# An antibody Fv against an actinomycete tail assembly chaperone

The binder covered a patch of an actinomycete tail assembly chaperone made of strands, acidic loops and a little helix. All structures and binding outcomes here were computed, and none was measured.

Target: MALLSKDQITAADDRKWEDVPVPEWGGTVRLLGMSGTERNAYQSSLVVLGHDGKPQRMNMADQLAKLVAKCLVGEDYERLFTDKEVKALGAKNGAVLERLGKIAQRLSGLRKEDMEDAEGKSEPTPSDASTTG

Starting Fv: VH: EVQLQESGPSLVKPSQTLSLTCSVTGDSVTSTLWSWIRKFPGNKLEYMGYISSKGNTRYHPSLKSRISITRDTSKNQHYLQLSSVTTEDTATYYCANSSQQYWGEGTLVTVSA VL: DIVLTQSPATLSVTPGDSVSLSCRASQSVENYLHWYQQKSHESPRLLIKYATQLLSGIPSRFSGSGSGTDFTLSINSVETEDFGMYFCQQSRQRIKTFGGGTKLEIK

Computed backbone of the complex, before any changes:
């Protein structure tokens, strides 16, 4: 099996996108999965400094608005909302942002488990006899 | 109704630059995305690239070193330039709108010495 | 790079025949597959978008089916005006690609 050349890798269009109906907004939007660089920047932006100067995670509402802003594009696959406009996007219907955020995570290869399990929490949770799972 | 018309020379010599104009009526070149497509002898179609309403471009990877799509909003036109042509660039060239529902009539460009 | 393979390359039929044209993608394009007709000396004409959606003004004898990698354009009772080239196109990628085409010709 032949290995890909640098030119073949560079030319490959590996960014997944999806048109998503949003009846709440009266139309359809386009989501484009993040590049590796964008994904790293997004993940880094989720950690902010607390009052004590130590890292802490951005709250979930802000995370969703930022994620959707990174992935929401026009027909030319360029972003509709810049990082500076995340607050304006965050003012939209929360259920819509959550729905778009889940699609954006899938297109970008971001799973909740991957983001939350990146730390060394490898020990299995003991099984409770009464748990549903 | 949107109407598109390609214009430019029908004969270009090898190593020269092919330059074509798409004139748009019934819509603005800044209202949507506009594409160039070509059809080779033998009925092969190739999507060459686009220019968006914001002026952003995207090109077929095999052409990216030789192609330029630009526009002039005052003339309501967009343009194709393809440099360093060879006889393999002989084709009928079309412009089309974003949905590719409206196409120009096409213009045959022959690359020959 | 998504390659679309159309078959057959040429299909010779008599008006009134019903035909099916095949387009196979090298990887899934979901429903991002569109069909065009091009008659001699004319520009391509979009017939079907998103695998199955017939454009306004296209006769109902045309229909599209399939998803993923295998797609079919069907013409029920071919009319003389239907002869020409038929192309599939994928838009799953940001730069679209076309199939090699099927020539529908009179027998």
């Amino acid at each position: 099996m032949a290995l890909l050349s640098k030119d073949q890798i560079t030319a490959a269009d590996d960014r997944k996108w999806e048109d998503v109906p949003v009846p709440e907004w009266g139309g359809t939007v386009r989501l484009l999965g993040m590049s590796g660089t964008e994904r790293n920047a997004y993940q880094s932006s989720l950690v902010v400094l607390g009052h004590d100067g130590k890292p802490q995670r951005m709250n979930m509402a802000d995370q969703l608005a930022k994620l959707v802003a990174k992935c929401l594009v026009g027909e030319d696959y360029e972003r509709l909302f810049t990082d500076k406009e995340v607050k304006a996007l965050g003012a939209k219907n929360g259920a819509v942002l959550e729905r778009l955020g889940k699609i954006a995570q899938r297109l970008s290869g971001l799973r909740k488990e991957d983001m939350e399990d990146a730390e060394g929490k490898s020990e299995p949770t003991p099984s409770d006899a009464s748990t549903t799972g | 109704e949107v109407q598109l018309q390609e214009s430019g020379p029908s004969l270009v010599k090898p190593s020269q630059t092919l330059s074509l104009t798409c004139s748009v009526t019934g819509d603005s070149v800044t209202s949507t995305l506009w594409s160039w497509i070509r059809k080779f002898p033998g009925n092969k179609l190739e999507y060459m690239g686009y220019i968006s309403s914001k002026g952003n471009t995207r090109y077929h990877p095999s052409l990216k070193s030789r192609i330029s799509i630009t526009r002039d909003t005052s003339k309501n036109q967009h343009y194709l330039q393809l440099s360093s042509v060879t006889t393999e660039d002989t084709a009928t060239y079309y412009c089309a709108n974003s949905s590719q529902q409206y196409w120009g009539e096409g213009t045959l460009v022959t690359v020959s010495a | 790079d998504i390659v679309l393979t159309q078959s057959p390359a040429t299909l010779s039929v008599t008006p009134g025949d019903s035909v099916s044209l095949s387009c196979r993608a090298s990887q899934s394009v979901e429903n991002y597959l569109h069909w065009y007709q091009q008659k001699s000396h004319e520009s391509p004409r979009l017939l079907i978008k998103y695998a199955t959606q017939l454009l306004s003004g296209i006769p109902s004898r045309f229909s599209g089916s399939g998803s993923g990698t295998d797609f079919t354009l069907s013409i029920n009772s071919v009319e003389t005006e239907d002869f020409g080239m038929y192309f599939c196109q994928q838009s799953r990628q940001r730069i679209k690609t076309f199939g090699g085409g099927t020539k529908l010709e009179i027998k």

Numbering runs sequentially along each chain. Initially, the heavy-chain CDR-H1 and CDR-H2 loops met the target's Glu75, Asp76 and Tyr77, while the light chain lay against target Asp13, Arg15, Trp17, Leu32 and Tyr77. Each round modified the best design so far, called the reference.

## Round 1

With heavy-chain Ser53→Arg, the modelled complex seemed more tightly bound. This CDR-H2 serine had no steady contact, whereas arginine packed against target Asp76, forming a salt bridge and a backbone hydrogen bond. The pose shifted: heavy-chain Ser52 reached target Glu78, while heavy-chain Leu33 left target Glu75 for Tyr77. A long cation plausibly suited this acidic loop, and the swap was kept.

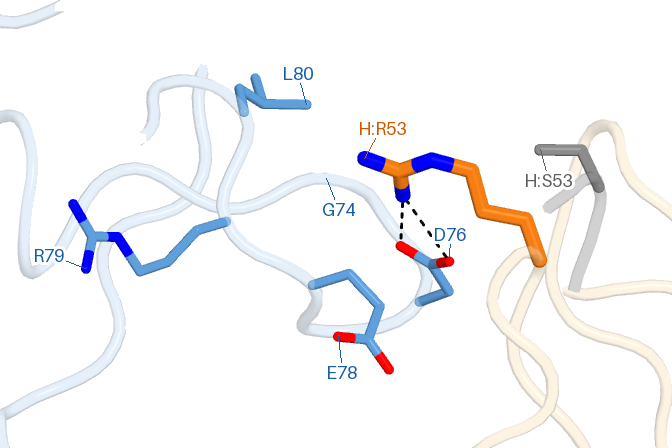
Heavy-chain Ser53→Arg near target Asp76 and Glu78, with the old side chain gray, the new one orange and target residues blue. Here and below, any dashes link polar atoms that lie close in one sampled model; the text goes by what most predictions agree on, which may be fewer bonds.

## Round 2

As long as light-chain Tyr50→Val was included, the binder was predicted to underperform the reference. The CDR-L2 tyrosine had hydrogen-bonded to target Asp19. Valine, short and without a hydroxyl, made no lasting contact, which probably explained the decline.

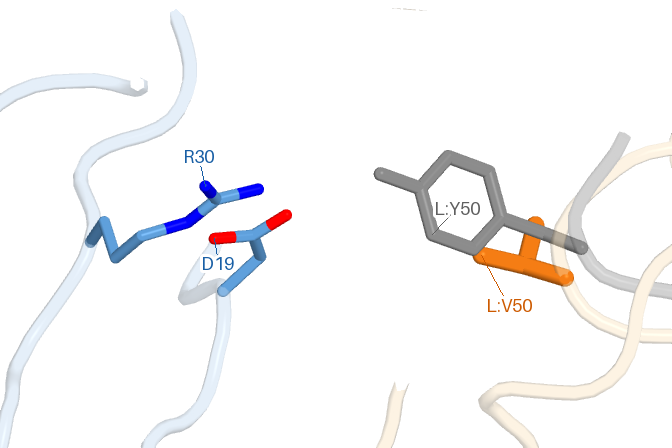
Light-chain Tyr50→Val near target Asp19 and Arg30.

## Round 3

For the variant combining heavy-chain Tyr50→Thr with light-chain Ser28→Arg, Ser91→Gly and Arg92→Leu, predicted affinity sank far below the reference. Heavy-chain Tyr50 had packed against target Tyr77, and light-chain Arg92, in CDR-L3, had hydrogen-bonded to target Trp17. The serines had made little or no contact. The variant could not be placed reliably, so the cause remained unclear.

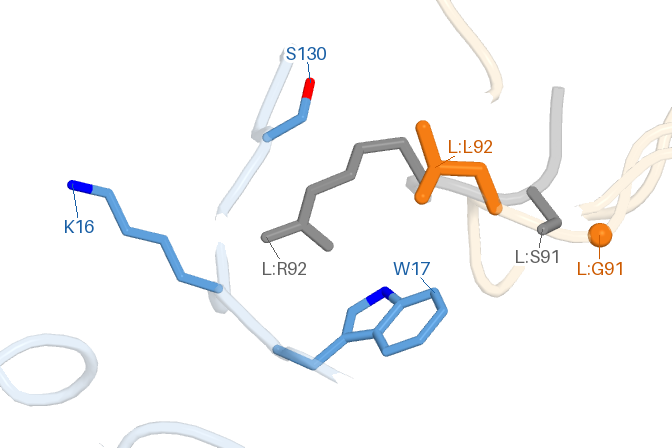
Light-chain Arg92→Leu and Ser91→Gly near target Lys16 and Trp17.

## Round 4

Light-chain Ser28→Thr and Tyr50→Asp were evaluated together, and the prediction was unfavorable. Neither residue at position 28 engaged the target. Aspartate, like valine earlier, lost the hydrogen bond to target Asp19, suggesting again that tyrosine's reach mattered.

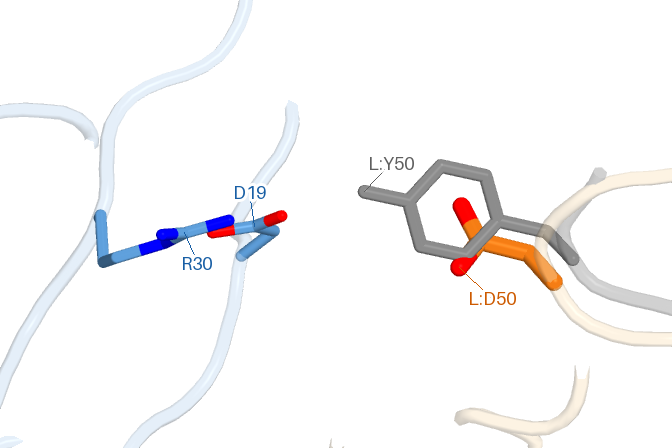
Light-chain Tyr50→Asp near target Asp19 and Arg30.

## Round 5

The form carrying heavy-chain Ser52→Thr and light-chain Arg92→Tyr was predicted to grip the target far less tightly. Threonine preserved serine's contacts with target Asp76 and Glu78. Tyrosine kept its own backbone bond to target Trp17 but lost arginine's bond to the Trp17 backbone. That loss may have contributed, although neither swap was tested alone.

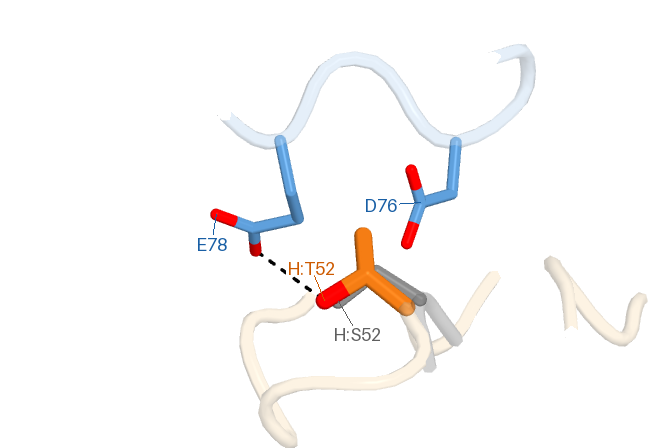
Heavy-chain Ser52→Thr near target Asp76 and Glu78.

## Round 6

The binder was modified through heavy-chain Tyr50→Val and Ser98→Thr, and its computed affinity fell. Valine gave up the packing against target Tyr77. In CDR-H3, threonine lost serine's hydrogen bond and packing with target Glu75, despite retaining a hydroxyl. Either loss could have mattered.

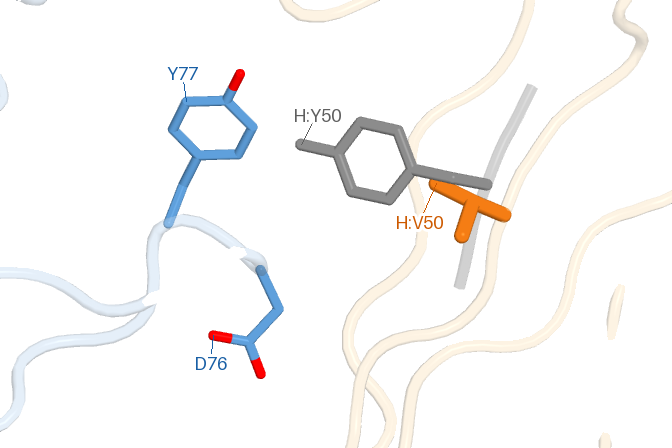
Heavy-chain Tyr50→Val near target Asp76 and Tyr77.

## Round 7

With light-chain Gln93→Lys and Lys96→Pro, both in CDR-L3, the modelled complex seemed more tightly bound. Glutamine had grazed target Trp17, whereas lysine brushed target Asp13 and Tyr77. Position 96 had no steady contact before or after. Lysine's charge may have suited Asp13, or proline may have stiffened the loop, but the contacts explained little. Both swaps were carried forward.

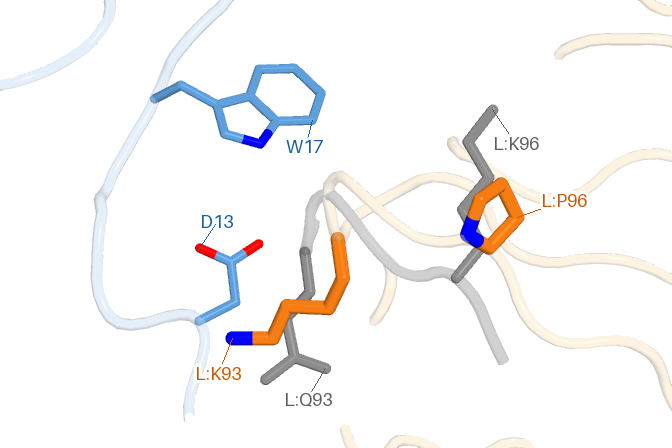
Light-chain Gln93→Lys and Lys96→Pro near target Asp13 and Trp17.

## Round 8

When heavy-chain Ser52→Tyr, Asn56→Gly and Ser98→Asn were included with light-chain Tyr32→Ile, the binder was expected to fall far short of the reference. All the original residues had made hydrogen bonds: heavy-chain Ser52 and Asn56 to target Glu78, heavy-chain Ser98 to target Glu75, and light-chain Tyr32, in CDR-L1, to target Asp19. No dependable pose emerged, perhaps because so many polar contacts were disturbed together.

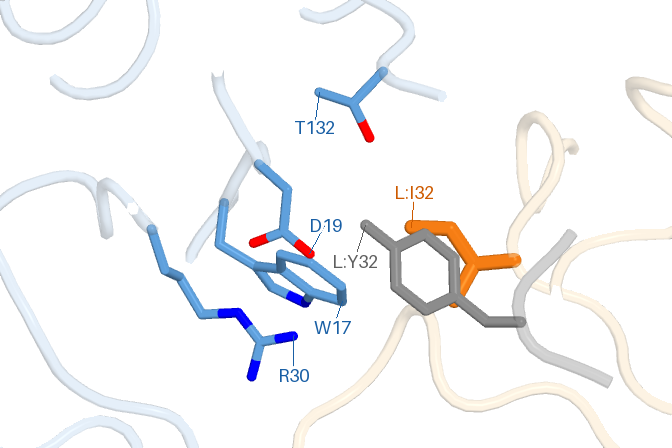
Light-chain Tyr32→Ile near target Trp17 and Asp19.

## Round 9

For the variant with heavy-chain Leu33→Met, Ser52→Ala, Lys54→Thr and Gln100→Leu, predicted affinity rose above the reference. Methionine packed against target Asp76 as leucine had, and position 100 still made no steady contact. Alanine kept serine's packing but lost its hydrogen bond to target Glu78. Threonine bonded to Glu78, whereas lysine had bonded to the backbone of target Arg79. Heavy-chain Arg53 also gained packing and a hydrogen bond at Glu78. A closer CDR-H2 fit seemed plausible, though no swap could be credited alone. All were kept.

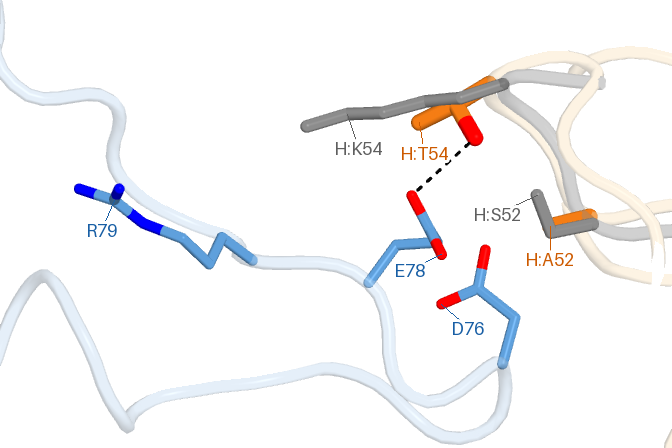
Heavy-chain Ser52→Ala and Lys54→Thr near target Asp76, Glu78 and Arg79.

## Round 10

Heavy-chain Arg53→Lys and Asn56→Lys were assessed together, and the prediction was strongly unfavorable. Lys53 still touched target Asp76 but lacked arginine's salt bridge and its bonds to the backbone of target Glu78 and Arg79. Lys56 traded asparagine's hydrogen bond to Glu78 for a salt bridge. Positive charge was apparently not enough, perhaps because lysine cannot donate hydrogen bonds across a broad, flat group as arginine does.

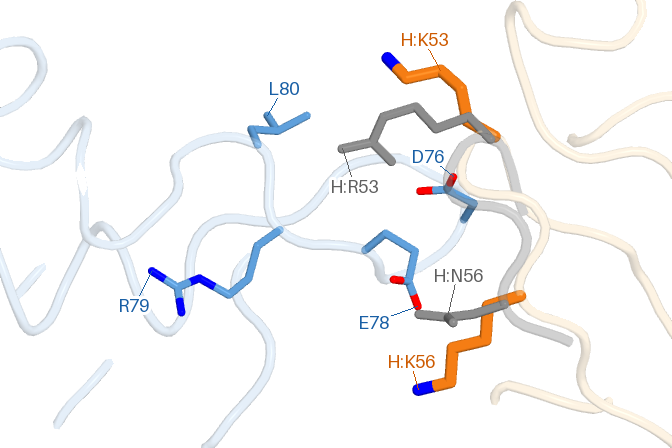
Heavy-chain Arg53→Lys and Asn56→Lys near target Asp76, Glu78 and Arg79.

## Round 11

The form with heavy-chain Arg53→Ile and light-chain Ser91→Tyr gripped the target far less tightly in the prediction. Isoleucine retained packing and a backbone bond with target Asp76 but could not supply arginine's polar contacts. Tyrosine packed against target Trp17, which serine had only skimmed. That apparently could not offset the losses, which included the bond from heavy-chain Thr32 to target Glu75.

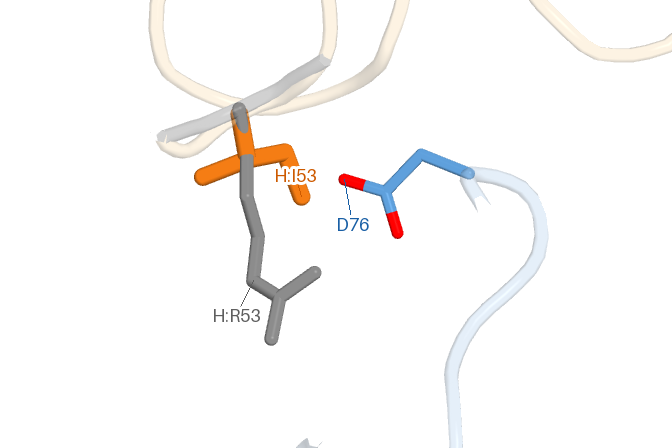
Heavy-chain Arg53→Ile near target Asp76, with the old binder laid onto the new pose.

## Round 12

Through heavy-chain Arg53→Gln and light-chain Tyr32→Gln, the binder was altered again, and its predicted affinity dropped sharply. Gln53 held none of arginine's contacts. Gln32 bonded to the backbone of target Trp17 but lost tyrosine's packing there and its hold on target Asp19. Both chains had thus lost likely anchors.

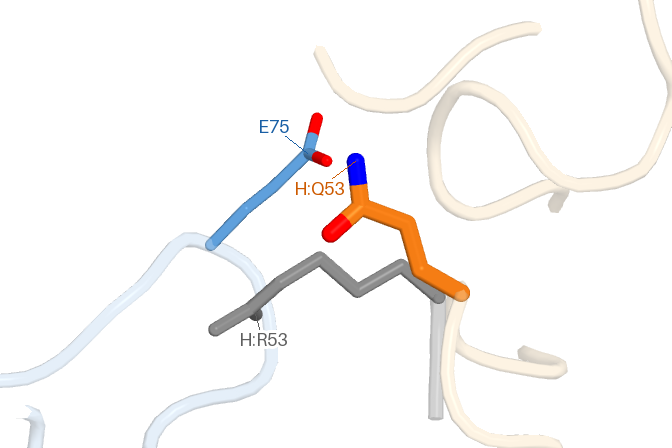
Heavy-chain Arg53→Gln near target Glu75, with the old binder laid onto the new pose.

## Round 13

With heavy-chain Tyr50→Phe and Ser98→Gly plus light-chain Arg92→Tyr and Arg94→Thr, the modelled complex seemed far more loosely bound. Phenylalanine packed against target Asp76, but glycine lost the hydrogen bond to target Glu75, and Tyr92 again lacked the bond to target Trp17's backbone. Thr94 hydrogen-bonded to target Asp13 without arginine's salt bridge. It also removed a like-charge pairing with target Arg15, but the polar losses probably outweighed that relief.

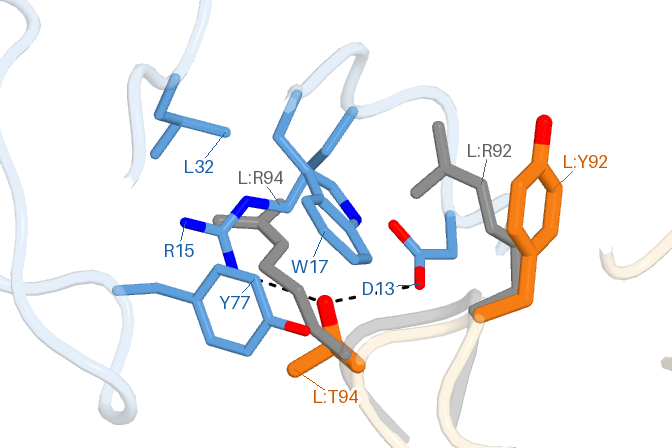
Light-chain Arg94→Thr and Arg92→Tyr near target Asp13, Arg15 and Trp17.

## Round 14

With light-chain Ser91→Pro included, the binder was expected to trail the reference. Proline gained a backbone hydrogen bond to target Trp17, but light-chain Tyr32 lost its packing and hydrogen bond with target Asp19. Light-chain Tyr50 bonded to Asp19 instead, apparently without compensating fully.

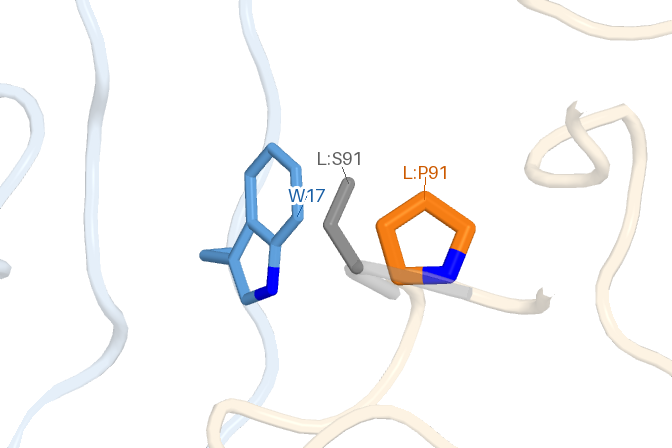
Light-chain Ser91→Pro near target Trp17.

## What this target wants from a binder

The best design came from round 9, with a confidently modelled interface and predicted binding far better than the start. It carried heavy-chain Leu33→Met, Ser52→Ala, Ser53→Arg, Lys54→Thr and Gln100→Leu, with light-chain Gln93→Lys and Lys96→Pro.

Final Fv: VH: EVQLQESGPSLVKPSQTLSLTCSVTGDSVTSTMWSWIRKFPGNKLEYMGYIARTGNTRYHPSLKSRISITRDTSKNQHYLQLSSVTTEDTATYYCANSSLQYWGEGTLVTVSA VL: DIVLTQSPATLSVTPGDSVSLSCRASQSVENYLHWYQQKSHESPRLLIKYATQLLSGIPSRFSGSGSGTDFTLSINSVETEDFGMYFCQQSRKRIPTFGGGTKLEIK

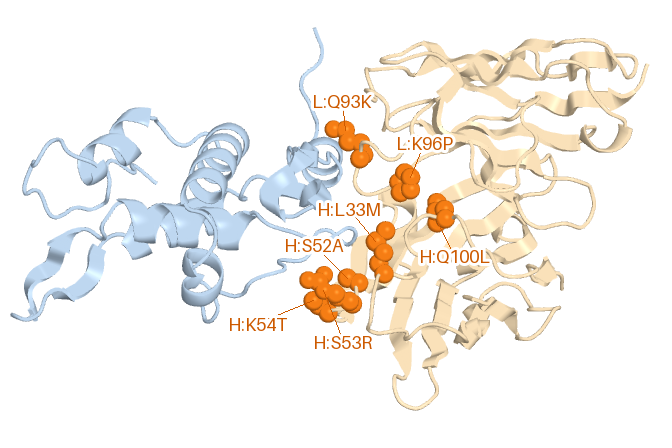
The final complex, with the target pale blue, the binder pale orange and side chains that differ from the start as orange spheres.

The predictions favored heavy-chain Arg53, the only beneficial swap tested alone, bridging to target Asp76 and bonding to the neighboring backbone. Around it, they favored a small side chain at heavy-chain position 52 and compact hydrogen-bond donors: heavy-chain Thr54 and Asn56 for target Glu78, and heavy-chain Thr32 and Ser98 for target Glu75.

On the light chain, they favored tyrosines at 32 and 50 near target Asp19, arginine at 92 for target Trp17's backbone, and Lys93 and Arg94 beside target Asp13. They argued against shortening light-chain Tyr50, placing proline at light-chain 91, or replacing heavy-chain Tyr50, Arg53 or the CDR-L3 arginines, although the evidence against those last replacements came from combined swaps.